The starting design was a 72-residue helical minibinder, modelled with its first and third helices lying against the RAB6-interacting golgin of Asparagus officinalis.

Target sequence: MTELAVSRELQRTNLDSEVEPALSLAIISRAHHPGDLRKELSDKKARISALRKRHSATYAKIKGVASDIRGIEKTIARLEAELDQKKAQLAHYEDVRKELEHQSGQIYTKFCRTLHAAERTRKDIVATLPIEAELRKEIEGQVQAAHREKLSAFKSRLKTLKLMKPDV

Starting binder sequence: SSSSSSRRRSILRMIQEIDDFLLDMAENGDTTEDELNELIEEIKEDSDDEEVVEAAIKQLKKAFVSLSSLLS

Modelled complex:
Amino acid sequence: MTELAVSRELQRTNLDSEVEPALSLAIISRAHHPGDLRKELSDKKARISALRKRHSATYAKIKGVASDIRGIEKTIARLEAELDQKKAQLAHYEDVRKELEHQSGQIYTKFCRTLHAAERTRKDIVATLPIEAELRKEIEGQVQAAHREKLSAFKSRLKTLKLMKPDV
Amino acid sequence: SSSSSSRRRSILRMIQEIDDFLLDMAENGDTTEDELNELIEEIKEDSDDEEVVEAAIKQLKKAFVSLSSLLS
């Protein structure tokens, strides 16, 4: 404002004598230099051509990037479908594992129950035999030791095959 | 006495065979009445003590019925 106000004050002080020559000089400048207007037009045409070339080059890059984006999008869609398929497969195998664990537990429980019944039966048989007490004690000791060895070997085999529950 | 030692070994062998039969029955679960009868015949053949053999066979037959029920 201050610089503009000072500038206008100077113009108002010598308005007729300074304004008219300045406007005349601007008009004369245009009238005396037709080649300058042609040069301006030629420079603007060159600038437009350069901008058009830059725009075309940039647009080609945009098209290339757009094509790359579409390729990446297709790959993502394929991977997402593959992931969904693998998730379904995983869920299926988890269900199979749970069913097998349940079946294994039922089999192991039945085995333990039957084994105890068999052991009790053997003890009842020896207890009811019409034999001497000394002989009965010897038989009980030897058969029980052999039985315990067989049972220990069996449990070790099942644990090696990972068919036994940990807390048997 | 030497007959006492033979009797002892015979009874011990019989009980071990019965124990093996019951363990096999418990483990495999497909033991048949024919296999039981086969064991009974073997026990009768291998032992001279008829009183002990009959007591063992009586209890073994009861055990077979009971264990078959558990396995079914």

Binder helix 1 ran along the target's helices. Its I11, L12 and I15 met a hydrophobic patch formed by target V126, L129, I139 and V143, while binder R7, R8, D19, D20 and E27 made salt bridges on either side. Helix 3 stretched from the target's loop at P130, past I125 and T121, to T114 and K110. Throughout, residues numbered above 100 are the target's and the rest are the binder's. All structures and binding effects described here were computed rather than measured, so however plausible, they remain predictions.

The D19E+E51Y variant seemed, as modelled, to bind about as strongly as the parent sequence, which at this point was the starting design. The longer E19 kept the salt bridge to R122 and the hydrogen bond to H147 but left V143. On helix 3, Y51 only grazed P130, where E51 had rested. Binder I15 lost much of its packing while R7, R8 and I18 gained contacts, so losses and gains may have cancelled. Neither mutation was kept.

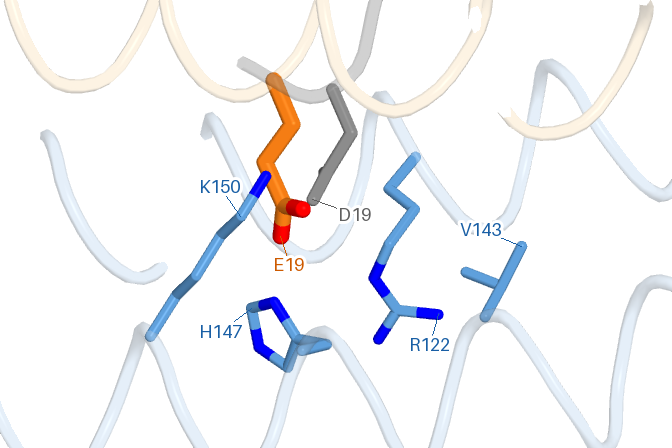
D19E beside target R122, V143, H147 and K150, with the old side chain in gray, the new one in orange and target residues in blue. In every panel, a dashed line is a polar contact in that particular model; the text follows the consensus of the predictions, so the two can differ.

From what the model said, E27M likely enhanced binding. On helix 1, E27 had lain against F154 and paired with R157. M27 gave up the salt bridge, held on to F154 and reached L151, and binder I15, L22 and A26 also picked up contacts. A flexible nonpolar side chain presumably suited this leucine and phenylalanine surface better than a carboxylate did. This variant became the parent sequence.

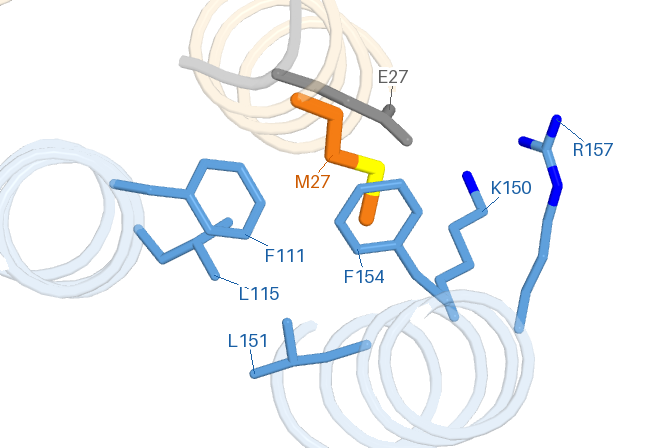
E27M with target F111, L115, K150, L151, F154 and R157.

R8S+L60K was predicted to strongly disfavor complex formation. R8 had lain along L135 and formed a salt bridge with E138, whereas L60, on helix 3, had only brushed I125. The variant could not be placed reliably on the target, so its contacts were unknown. Serine could not have replaced arginine's reach or charge, and lysine may have disturbed the binder's own packing, but the two effects could not be separated. The parent stayed.

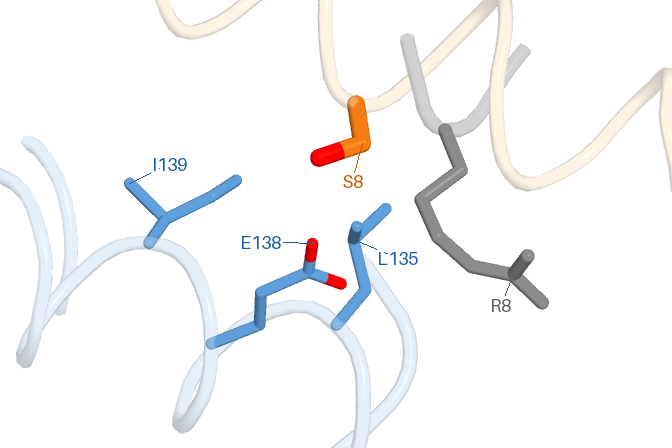
R8S with target L135, E138 and I139.

The I15L variant appeared in the prediction to bind far less strongly than the parent sequence. I15 had sat in the middle of the hydrophobic patch, touching R122, V126, L129, I139 and V143. L15 retained V126 and V143 and added I125 but lost the others, and binder D19 no longer packed against V143 or H147. Since the two side chains are isomers, the likely cause was shape, with the site preferring a branch close to the backbone. I15 was retained.

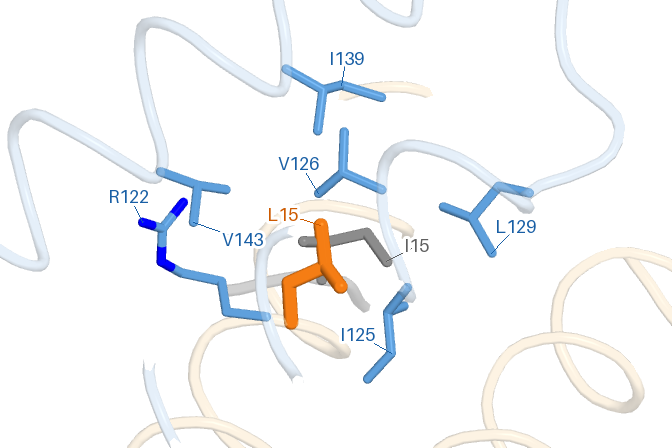
I15L among target R122, I125, V126, L129, I139 and V143.

According to the model, L67I likely diminished binding. Both side chains rested on A117 and A118 from late in helix 3, so the local contacts did not explain the drop. Farther off, binder I15 and L22 lost R122, and V52 lost I131, which could reflect a small shift in how the binder sat. The mutation was dropped.

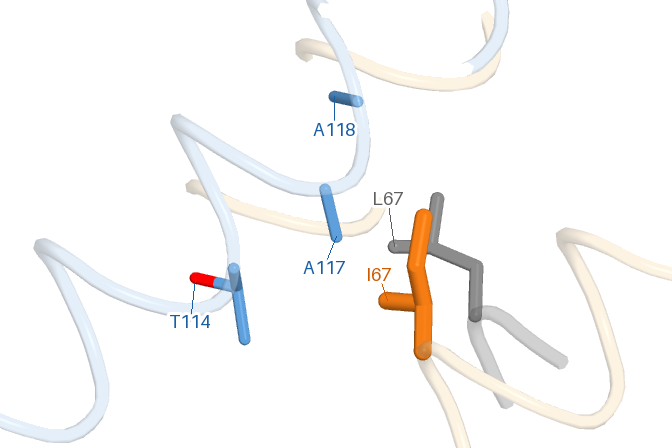
L67I with target T114, A117 and A118.

D20N likely left predicted complex formation unaffected. D20, on helix 1, had formed a salt bridge with K150, and the neutral N20 scarcely reached that lysine. The charge pair apparently contributed little, as is common for salt bridges open to water. The parent sequence was unchanged.

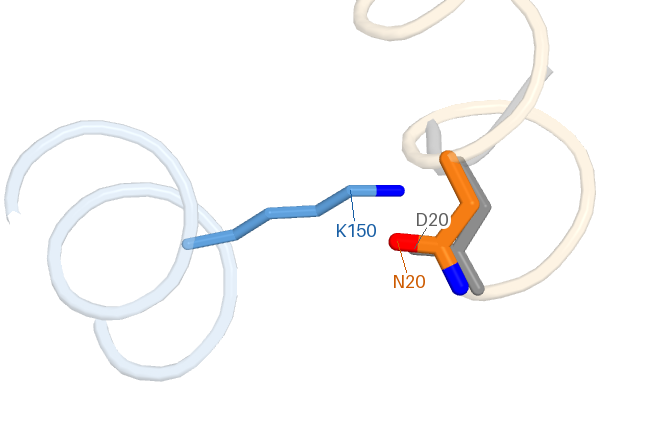
D20N next to target K150.

The A63F variant was computed to bind less strongly than the parent sequence. A63, on helix 3, had touched T121, and the phenyl ring extended this to A117 and A118. Binder M27 gained F111, but I15 lost R122, L23 lost H147 and V52 lost I131. The ring may have acted as a wedge where the helices approached closely, adding local contact at a cost elsewhere. It was not kept.

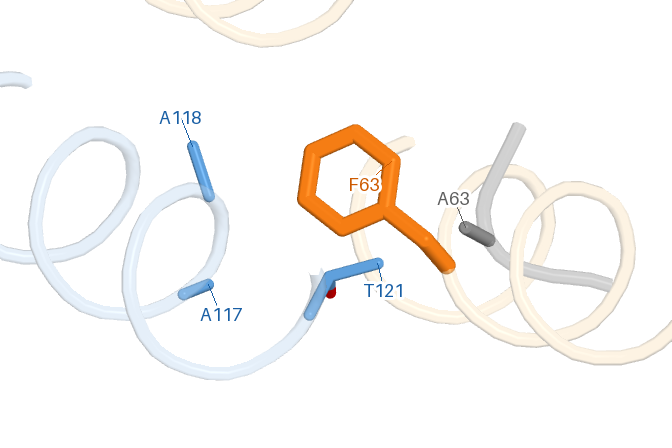
A63F with target A117, A118 and T121.

By the model's account, V52Y+L70Q likely had no effect on binding. V52 had nestled against the target loop at L129, P130 and I131, while Y52 met only P130. At the other end of helix 3, L70 had contacted T114, and Q70 merely skimmed A117. Binder Q59 and L71 also lost interactions, and M27 gained F111. The ends of this helix seemed forgiving, and the parent stood.

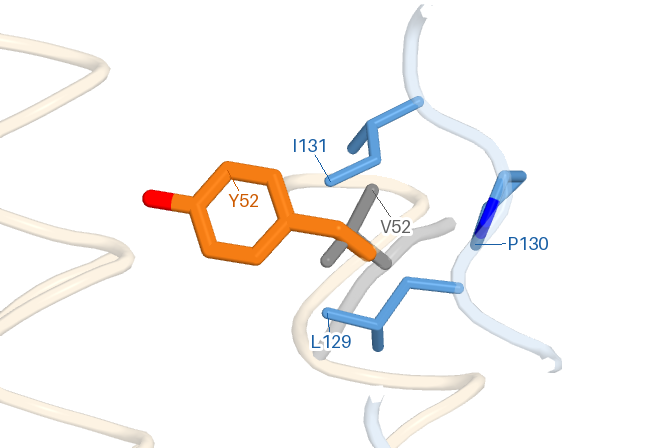
V52Y beside target L129, P130 and I131.

R7A+I15V was expected to leave complex formation about where it was. A7 lost the salt bridge that R7 had made with E132. V15 held V126, I139 and V143 but fell short of R122 and L129. Valine shares isoleucine's β-branch and, unlike leucine, kept I139, which supported the idea that shape mattered most here, although R7A could have masked a cost. Neither mutation was carried forward.

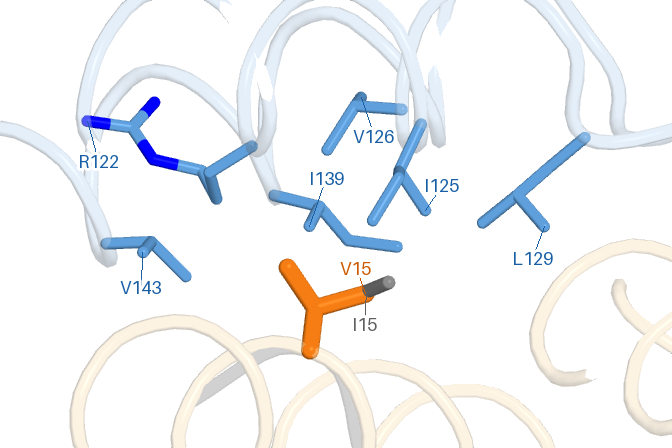
I15V among target R122, I125, V126, L129, I139 and V143.

In the prediction, the A26S variant seemed to bind less strongly than the parent sequence. The methyl group of A26, on helix 1, had fitted against T114 and L115, and serine kept only T114. Partly burying a hydroxyl beside a leucine was probably unfavorable, and serine also supports a helix less well than alanine. A26 stayed.

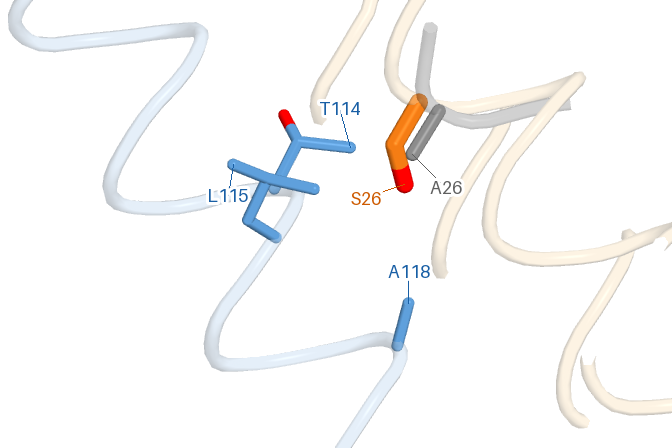
A26S with target T114, L115 and A118.

The model indicated that Q59F likely diminished binding by a large margin. Q59 had leaned on I125 from the middle of helix 3, and F59 touched both I125 and T128. Over on helix 1, however, I15 and L22 lost R122 and D19 lost its packing against H147. As at position 63, a rigid ring may have propped the binder away from its better fit. The variant was set aside.

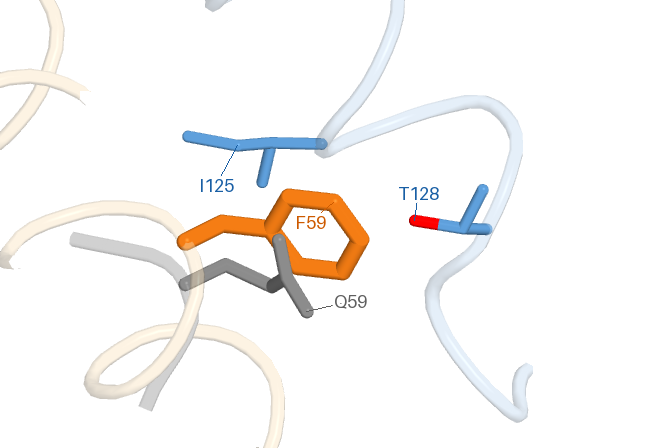
Q59F with target I125 and T128.

N28Y+Q59G likely favored complex formation in the model. N28, on helix 1, had made no lasting contact, whereas Y28 settled against F154, giving that aromatic residue a second partner beside binder M27. G59 all but released I125. M27 also gained K150, while L22 lost T121 and L70 lost T114. The new ring, the reduced bulk at position 59 or both could have been responsible, since neither mutation was tried alone. This variant, which still carried E27M, became the parent sequence.

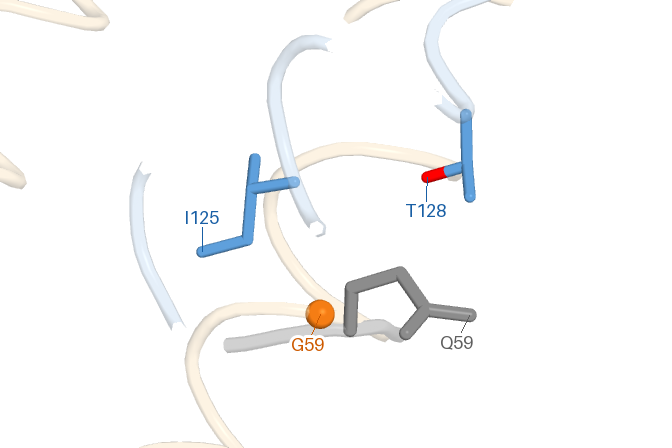
Q59G with target I125 and T128.

The A55Q+A56T variant was predicted to bind about as strongly as the new parent sequence. On helix 3, Q55 lay on P130 as alanine had, and T56, like A56, stayed at the fringe of I125 and L129. Binder V52 lost I131. The larger, more polar side chains apparently found room but no new partners, and they were not adopted.

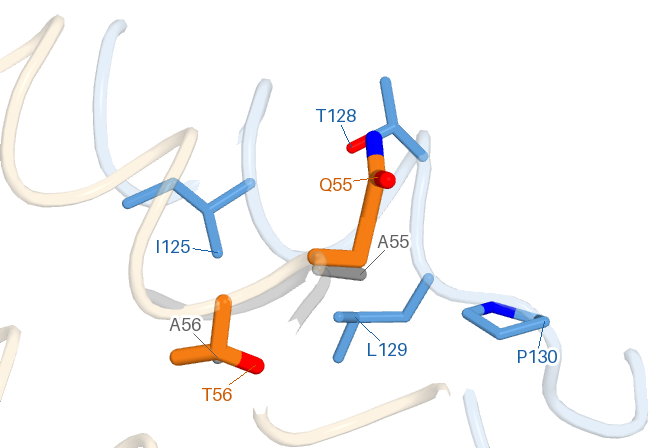
A55Q+A56T with target I125, T128, L129 and P130.

Going by the model, I11F+A56Y likely weakened binding greatly. I11 had been tucked against I139, and A56 had lain just within reach of I125 and L129. No dependable bound arrangement emerged for the variant. Aromatic rings on both helices may have overfilled the space around the hydrophobic patch, though either one alone might have been the cause. Both were discarded.

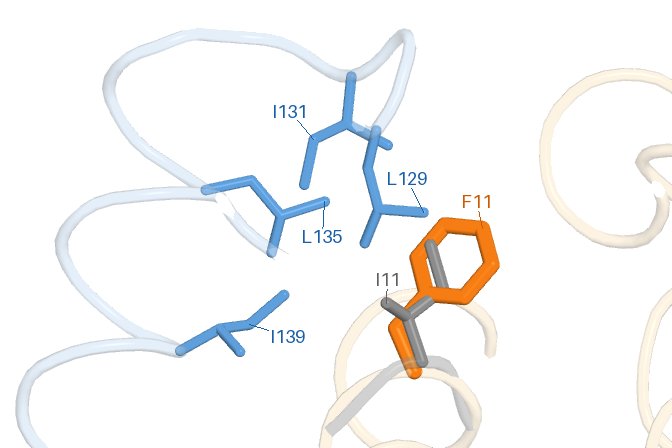
I11F with target L129, I131, L135 and I139.

A56M+L71Q likely made no difference to computed complex formation. M56 reached properly onto L129, but binder V52 lost both L129 and I131, suggesting an exchange of contacts with little net gain. Near the binder's C-terminus, Q71 remained on T114 without the backbone hydrogen bond that L71 had made to K110. The parent sequence was kept.

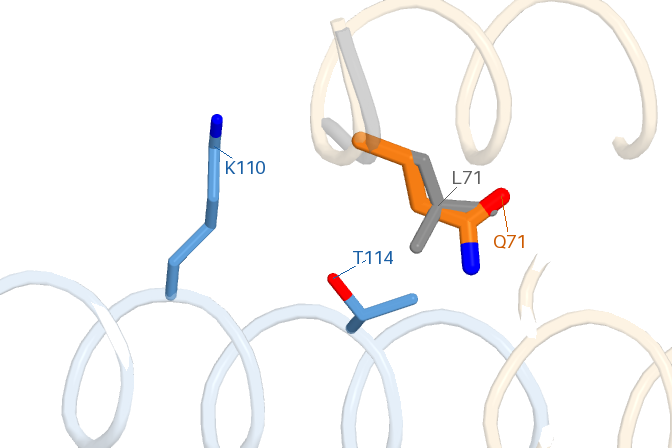
L71Q with target K110 and T114.

The L12F+L70Y variant seemed, by prediction, to bind about as strongly as the parent sequence. On helix 1, F12 kept Q142 and traded I139 for V143. L70 had been only loosely in contact, whereas Y70 lay across R113, T114 and A117 and hydrogen-bonded to R120. Either these additions at the edge of the site counted for little, or the change at position 12 offset them. Neither mutation was taken up.

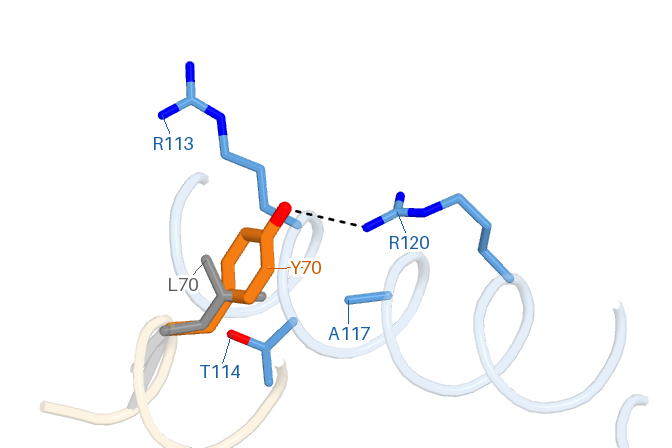
L70Y with target R113, T114, A117 and R120.

The best design overall was E27M+N28Y+Q59G. It was predicted to bind far better than the starting design, and its interface was modelled with confidence.

Final binder sequence: SSSSSSRRRSILRMIQEIDDFLLDMAMYGDTTEDELNELIEEIKEDSDDEEVVEAAIKGLKKAFVSLSSLLS

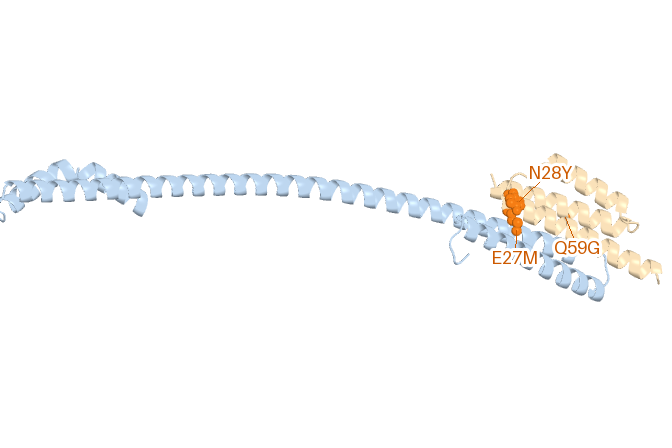
The whole final complex, with the target in pale blue, the binder in pale orange and the E27M, N28Y and Q59G sites as orange spheres.

Taken together, the predictions favored a binder anchored through helix 1. Position 15 did best with a β-branched hydrophobic residue against target V126, I139 and V143. Position 26 preferred alanine to serine beside T114 and L115, and position 27 preferred methionine to glutamate on L151 and F154, even at the price of a salt bridge. Tyrosine at 28, also on F154, was favored together with glycine at 59. Binder R8 and I11 looked worth keeping, though each was changed only alongside another mutation. Either acidic residue at 19 engaged R122 and H147, while the salt bridge from D20, and probably that from R7, appeared dispensable.

On helix 3, the predictions favored little bulk at 59 and 63, facing target I125 and T121, and leucine over isoleucine at 67. Positions 51, 52, 55, 70 and 71 accepted the paired substitutions tried without benefit, as did 56 with threonine or methionine. The changes to avoid were leucine at 15, serine at 26, phenylalanine at 59 or 63, isoleucine at 67, and the pairs R8S+L60K and I11F+A56Y. Extra local contact did not improve predicted binding when helix 1 lost part of its own fit in return.